# Reading a Nanobody Interface, One Edit at a Time

The surface to picture is one face of a helix, the strand that ends the chain, and a loop near the start of the chain. Together they form a mostly greasy patch with a few charges along the helix. They belong to the target, a nucleotidyltransferase domain from Archaeoglobales, and the binder covering them is a nanobody of 113 residues. Structures and binding effects alike are computed: models generated the interfaces, scoring them gave the predictions, and nothing was measured.

Target sequence: MIYQPALSETKRAAIDEFVRELMKRYGERVKRVILFGSVARGDIHSESDIDVLIIGSLTLDDVIGISYPILLKYGELISPHIMSEEHYSMLKSRNSGFIKSVEREGIVLV

Starting nanobody: EVQLVESGGGVVQPGGSLRLSCVASRISISGSSMAWYRQTPGNQRDWLATIDVSGWTNYADSVKGRFTVSRDNAKNTVYLQMNSLRPEDTALYYCRDLFNSYWGQGTLVTVSS

A model of the two together, with the target as the first chain:
Amino acid sequence: MIYQPALSETKRAAIDEFVRELMKRYGERVKRVILFGSVARGDIHSESDIDVLIIGSLTLDDVIGISYPILLKYGELISPHIMSEEHYSMLKSRNSGFIKSVEREGIVLV
Amino acid sequence: EVQLVESGGGVVQPGGSLRLSCVASRISISGSSMAWYRQTPGNQRDWLATIDVSGWTNYADSVKGRFTVSRDNAKNTVYLQMNSLRPEDTALYYCRDLFNSYWGQGTLVTVSS
Repeated sequence: MIYQPALSETKRAAIDEFVRELMKRYGERVKRVILFGSVARGDIHSESDIDVLIIGSLTLDDVIGISYPILLKYGELISPHIMSEEHYSMLKSRNSGFIKSVEREGIVLV
Repeated sequence: EVQLVESGGGVVQPGGSLRLSCVASRISISGSSMAWYRQTPGNQRDWLATIDVSGWTNYADSVKGRFTVSRDNAKNTVYLQMNSLRPEDTALYYCRDLFNSYWGQGTLVTVSS
């Protein structure tokens, strides 16, 4: 295993707080939370967004209510992608390139 | 080099209990969010539980109420207490530092009569 740079303290704190608040407020409606994109691959730059897939019965407004205070606090933008479990399953059965990438490279947080 | 070593797996009857350990070397886990996963042949690794730096925990629905994750930072160790084991819990179990790419080799748990 080649050493990879660790996530910055602010990105780690932002992700931890996001997941904690999401599950505290909406845990009954969250089925899965998956970190993906450049952060999940280890292609980390200071300006990189934190891409998060949320599978559950939530609206974008629900999630922005959590991610916006985190942006203000840490300067870290969490970019949420939300879909129902049914939609996720449908995309998976169609061999969606996006779903394949998430399953190959993603870090399951929930 | 960084290593995570899982142990405590074995063969147990349904309804039984096991406690897994994950000992880290060459890194300190005190600043890390740690998680447990499991894998059956031909499938991707399934997330089970997370414990963050503050001790906050979260569990997959399939194990909630039966499994408990804990940490002992002084021993650089994370634990998974597994109770009320079922045959479908049979898998290779891994720990991970969530925000680094380090995996252990896994420890096998077999639940069978």

Residues are numbered sequentially along each chain, not by an antibody scheme.

On the target, the helix offers R12, I15, D16, V19, R20 and M23, while the final strand offers I107, V108, L109 and V110. L7 sits in the nearby loop. In the starting model, the binder's CDR3 places L98 against I107, and F99 among L7, R12, I15 and D16. Its CDR1 meets the helix through the backbone of G31, which hydrogen-bonds to R12, and through S33, which hydrogen-bonds to D16. In CDR2, D52 forms a salt bridge with R20, and W56 lies over V19, R20 and M23. From the framework, W47 covers the strand, and the side chain of Y37 hydrogen-bonds to the backbone of V108.

Each mutant below is compared with the current lead, which at first is the starting nanobody.

## 1. F99W

F99 sits in CDR3, where its ring touches the target's L7, R12, I15 and D16. The edit swaps one aromatic side chain for a larger one.

If F99W is engineered into this binder, the target is predicted to find it a tighter partner. The mutant becomes the current lead. In the model, W99 keeps L7, R12 and I15, gives up its contact with D16, and reaches L109 on the strand. The likely reason is size: a larger aromatic surface can cover more of a greasy patch.

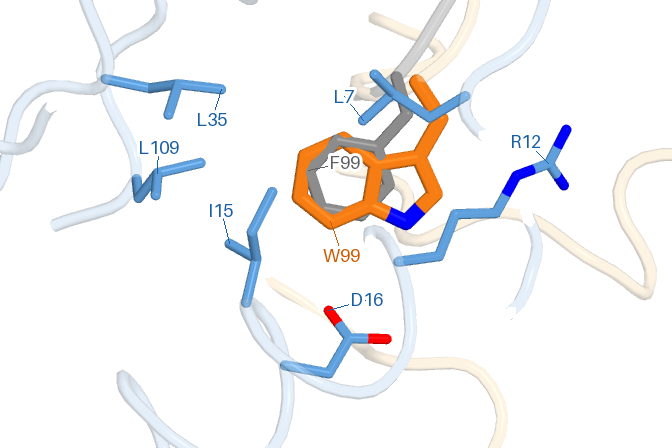
Close-up of F99W near target residues L7, R12, I15, D16, L35 and L109, with the old side chain gray, the new one orange and the target's residues blue. Throughout, dashed lines are the polar contacts of just the one model drawn; the text counts only contacts that most of the models share.

## 2. S33F

S33 is in CDR1, and its small polar side chain hydrogen-bonds to the target's D16. Phenylalanine is much bulkier and has no hydroxyl.

S33F in the binder is expected to lower affinity for the target by a large margin, so the current lead stands. The model no longer settles on a trustworthy placement, which leaves no new contacts to interpret. A plausible cause is the loss of a polar partner for the charged D16, though the added bulk could matter too.

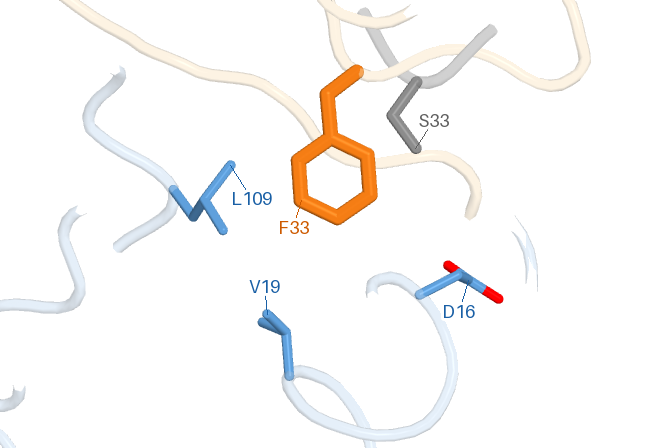
Close-up of S33F near target residues D16, V19 and L109.

## 3. S32A

Next door in CDR1, S32 makes only slight contact with the target's R12. Changing it to alanine removes a hydroxyl and little else.

When S32A is introduced into the current lead, binding to the target is predicted to be severely weakened, and the edit is dropped. The mutant has no dependable modelled interface. Such a light contact doesn't explain so large a drop, and the cause stays open.

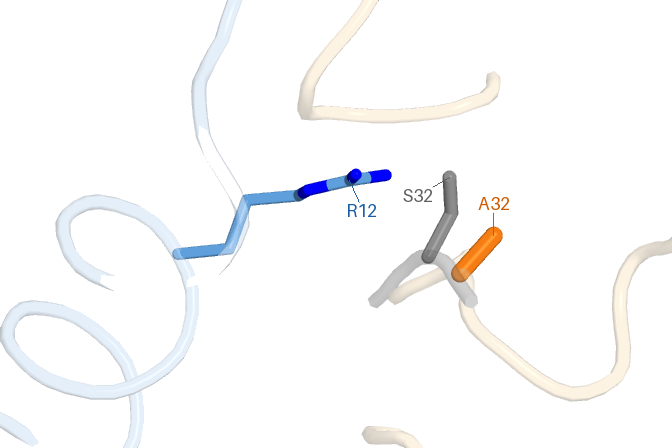
Close-up of S32A near target residue R12.

## 4. D52N

D52, in CDR2, has two charged neighbors on the target. It forms a salt bridge with R20 but also lies close to D16, which carries the same negative charge. Asparagine is nearly the same size and has no charge, so the edit removes the attraction and the repulsion together.

If D52N is engineered into this binder, the target is predicted to find it a far looser partner. The current lead is unchanged. The interface can't be modelled with confidence, but the result suggests that the attraction to R20 is worth more than relief from D16.

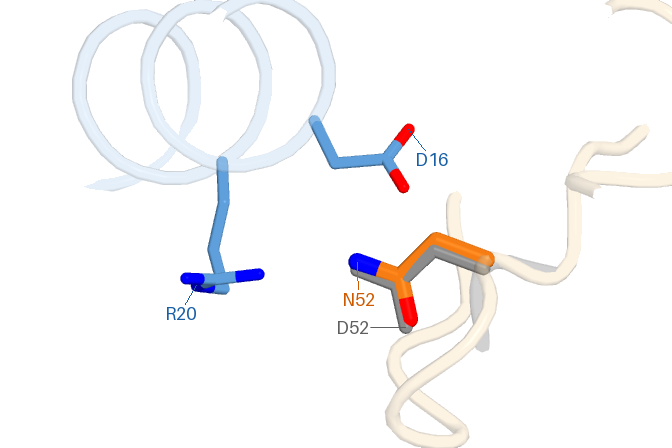
Close-up of D52N near target residues D16 and R20, with the variant laid onto the earlier design's pose.

## 5. N58Q

N58 lies toward the end of CDR2, where it lightly touches the target's M23 and V110. Glutamine keeps the same polar amide group on a longer side chain.

N58Q in the binder is expected to leave affinity for the target about where it was, so N58 stays in the current lead. Q58 makes fuller contact with both M23 and V110. The extra contact brings no clear predicted gain, perhaps because a flexible polar chain gets little from greasy neighbors.

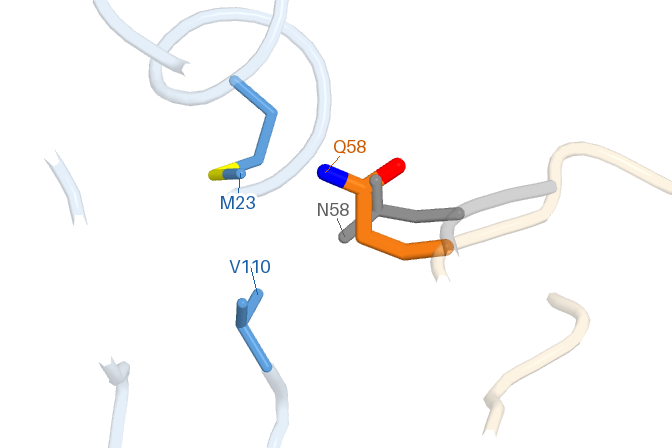
Close-up of N58Q near target residues M23 and V110.

## 6. L98G

L98 is a CDR3 residue whose greasy side chain rests against the target's I107. Glycine has no side chain at all.

When L98G is introduced into the current lead, binding to the target is predicted to be greatly weakened, and L98 is kept. No reliable pose emerges for the mutant. Glycine leaves nothing to cover I107, and it also makes a loop more flexible; either could contribute.

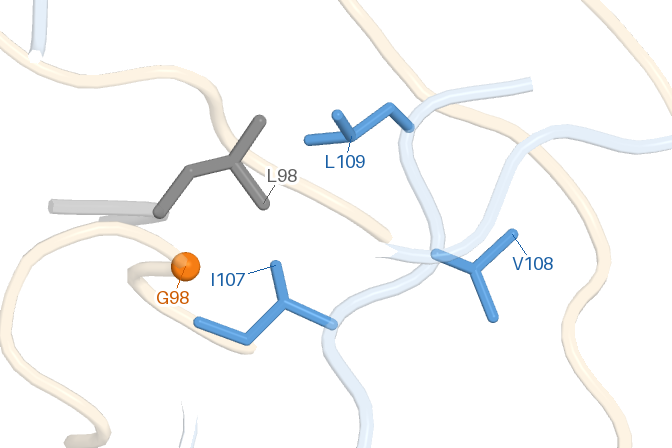
Close-up of L98G near target residues I107, V108 and L109.

## 7. S33G

This edit returns to S33 and its hydrogen bond to the target's D16. Glycine removes the hydroxyl, as phenylalanine did, but adds no bulk.

If S33G is engineered into this binder, the target is predicted to find it a much looser partner. The current lead carries on as it was. Once more the modelled complex is too uncertain to read. Since the large and the tiny replacement both fare badly, the hydroxyl they both lack is the simplest shared explanation.

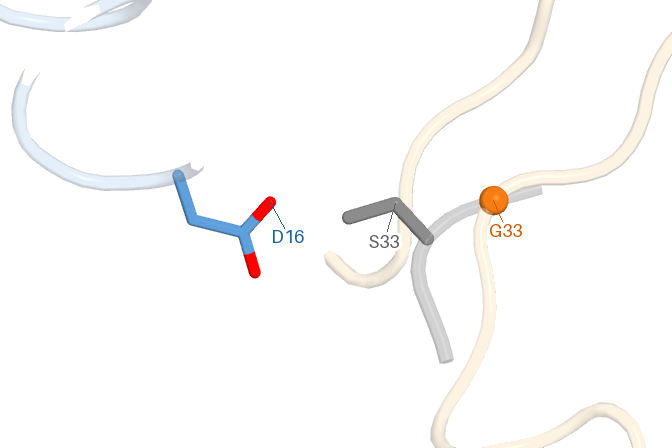
Close-up of S33G near target residue D16.

## 8. L98I

Here L98, still resting on the target's I107, becomes isoleucine. The two side chains have the same atoms in a different branching pattern.

L98I in the binder is expected to leave affinity for the target essentially intact, and the current lead keeps L98. I98 touches I107 more lightly than leucine did. Similar size and greasiness probably account for the similar result.

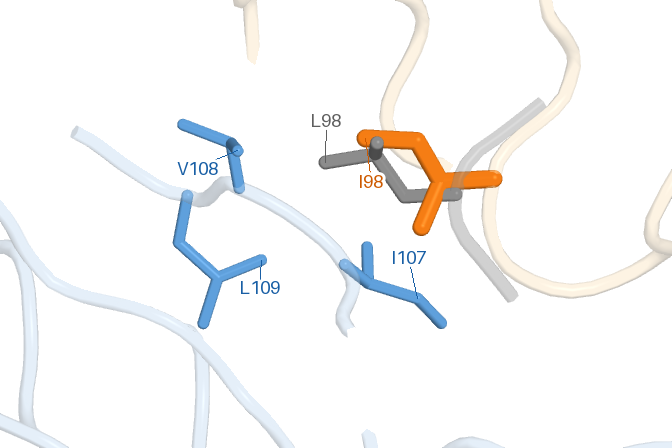
Close-up of L98I near target residues I107, V108 and L109.

## 9. W56E

W56, in CDR2, spreads a large aromatic side chain over the target's V19, R20 and M23. Glutamate is smaller and negatively charged.

When W56E is introduced into the current lead, binding to the target is predicted to be greatly improved, and the mutant takes over as the current lead. E56 keeps only the contact with R20, where opposite charges probably help. The rest of the interface shifts as well: W47 now touches R32, N58 gains firmer contact with V110, and T50 hydrogen-bonds to the backbone of V108 as Y37 loses its own bond there. The gain may therefore owe as much to the rearrangement as to the new charge.

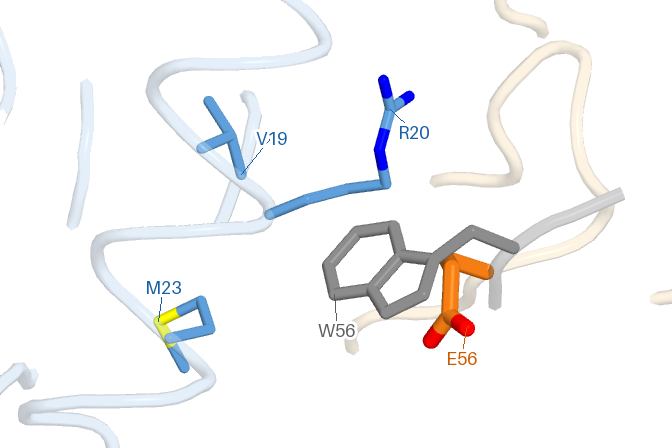
Close-up of W56E near target residues V19, R20 and M23.

## 10. L98G, in the new lead

The same edit is now made beside E56. L98 still rests against the target's I107, and glycine would again remove that side chain.

If L98G is engineered into this binder, the target is predicted to find it a far looser partner, so L98 remains. As before, the model gives no interface worth interpreting. The need for a side chain here appears to hold in both versions of the binder.

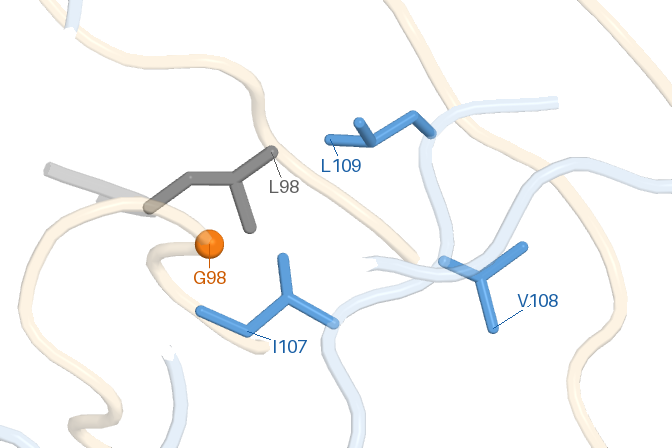
Close-up of L98G, made in the updated lead, near target residues I107, V108 and L109.

## 11. W99Q

W99 now lies against the target's L7, R12, I15, L35 and L109, and its backbone hydrogen-bonds with the backbone of L7. Glutamine is polar and lacks the aromatic rings.

W99Q in the binder is expected to lower affinity for the target drastically, and W99 stays in the current lead. The mutant's placement can't be trusted. A polar chain is a poor substitute for a broad aromatic one among so many greasy residues, which is the likely reason.

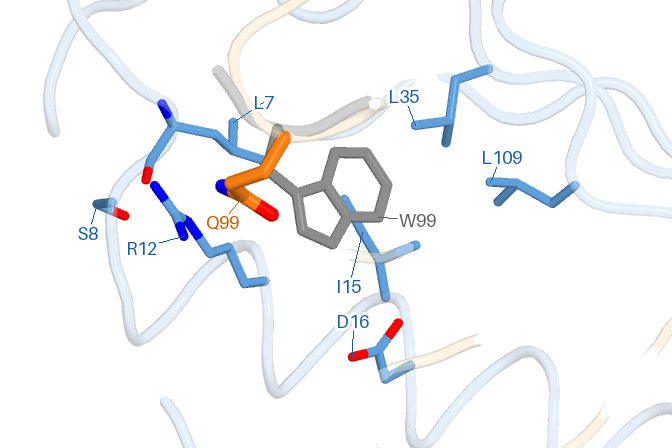
Close-up of W99Q near target residues L7, S8, R12, I15, D16, L35 and L109, with the variant laid onto the earlier design's pose.

## 12. L98D

At L98, still against the target's I107, aspartate replaces a greasy side chain with a negatively charged one.

When L98D is introduced into the current lead, binding to the target is predicted to be heavily weakened, and the edit is not kept. The model finds no convincing interface. A charge set beside greasy I107 would lose contact with water and get little in return, which may explain the fall.

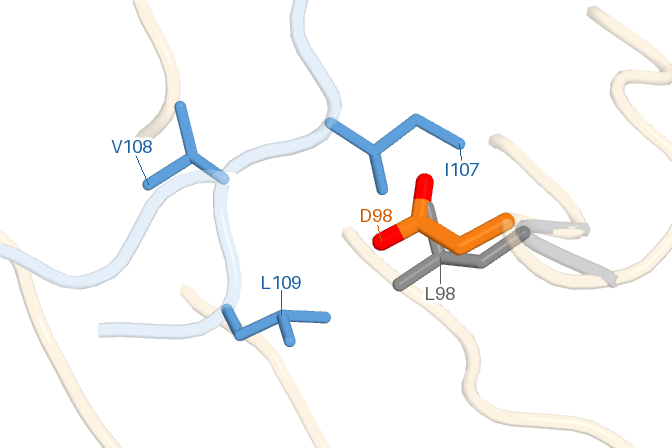
Close-up of L98D near target residues I107, V108 and L109, with the variant laid onto the earlier design's pose.

## 13. L98N

Asparagine is close to aspartate in size and shape but uncharged. It replaces the same L98, with the same contact to the target's I107.

If L98N is engineered into this binder, the target is predicted to find it a tighter partner, and the mutant becomes the current lead. N98 still touches I107. Elsewhere T50 gains contact with L109, while S33 loses its hydrogen bond to D16. The contrast with aspartate suggests that charge, rather than polarity, is the problem here. Why asparagine should beat leucine is not clear from the contacts.

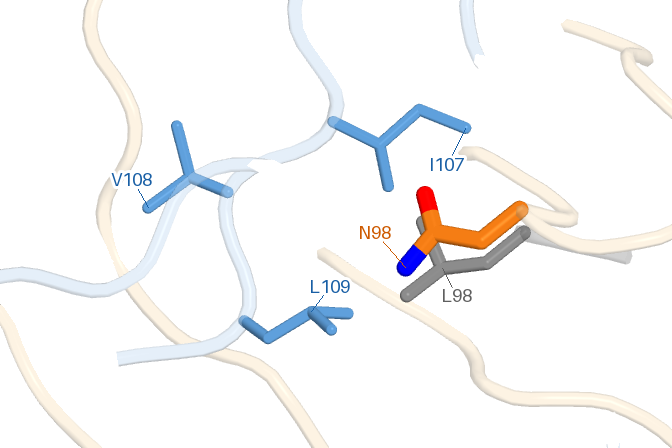
Close-up of L98N near target residues I107, V108 and L109.

## 14. N58S

N58 now rests against the target's V110. Serine is also polar, but shorter.

N58S in the binder is expected to lower affinity for the target by a wide margin, so N58 is retained. No firm pose is available for comparison. The longer glutamine was tolerated in an earlier lead, so reach may be what serine lacks.

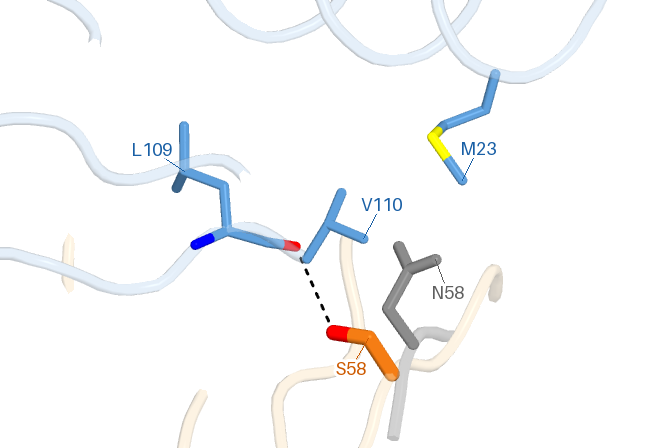
Close-up of N58S near target residues M23, L109 and V110.

## 15. S101N

S101 is in CDR3 but has no steady contact with the target. Asparagine is larger and also polar.

When S101N is introduced into the current lead, binding to the target is predicted to be left essentially unchanged, and S101 stays. N101 makes no steady contact either, which fits the flat result.

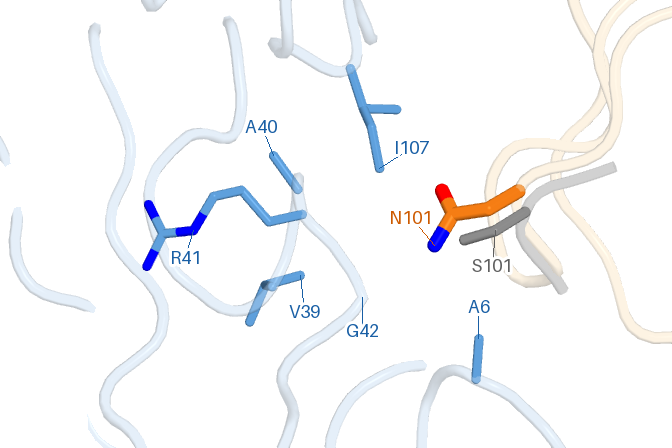
Close-up of S101N near target residues A6, V39, A40, R41, G42 and I107.

## 16. T50I

T50, in CDR2, does two jobs: its side chain hydrogen-bonds to the backbone of the target's V108 and also touches L109. Isoleucine is similarly branched but entirely greasy.

If T50I is engineered into this binder, the target is predicted to find it a far looser partner, and T50 is kept. I50 still touches L109, but the hydrogen bond to V108 is gone. Isoleucine's side chain can't form one, and that is the likely cost.

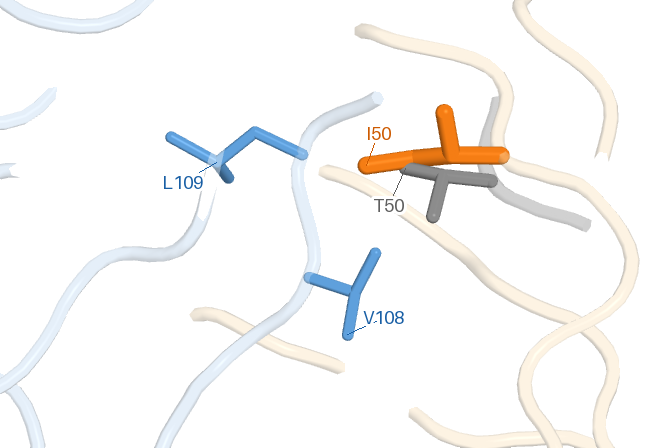
Close-up of T50I near target residues V108 and L109.

## The best design

The overall best is the lead from mutant 13, which carries F99W/W56E/L98N. It is predicted to bind far more tightly than the starting nanobody.

Final nanobody: EVQLVESGGGVVQPGGSLRLSCVASRISISGSSMAWYRQTPGNQRDWLATIDVSGETNYADSVKGRFTVSRDNAKNTVYLQMNSLRPEDTALYYCRDNWNSYWGQGTLVTVSS

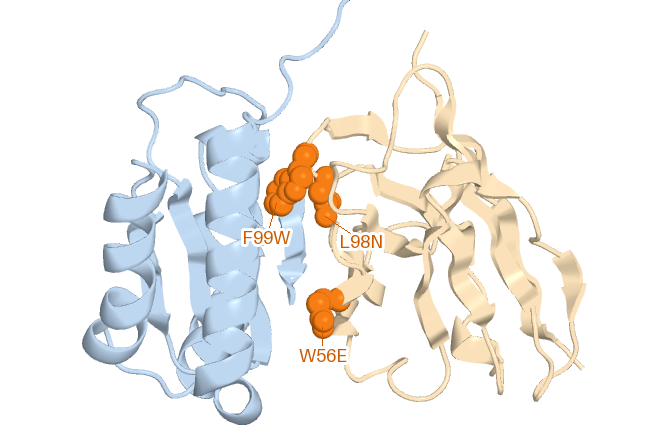
The whole final complex, with the target pale blue, the binder pale orange, and the side chains that differ from the start shown as orange spheres.

## What this target wants from a binder

The predictions favor a broad aromatic side chain at binder position 99, set among the target's L7, I15, L35 and L109. Tryptophan does better than phenylalanine, and polar glutamine fails. Position 98, against I107, needs an uncharged side chain: asparagine leads, leucine and isoleucine are workable, and glycine and aspartate are best avoided.

Along the helix, R20 favors negative charge. D52 should stay charged, and glutamate at 56 is preferred to tryptophan, though the contacts that shifted with it blur the reason. On the strand, position 50 needs a side chain that can hydrogen-bond to the backbone of V108, as threonine does and isoleucine can't. Position 58 favors a polar side chain with enough reach for V110, so asparagine or glutamine rather than serine.

In CDR1, serine is the safer choice at 32 and 33, with less certainty about why. The best design no longer shows the S33 bond to D16, and the slight contact at 32 never explained its sensitivity. Position 101, away from the target, tolerates the one change tried.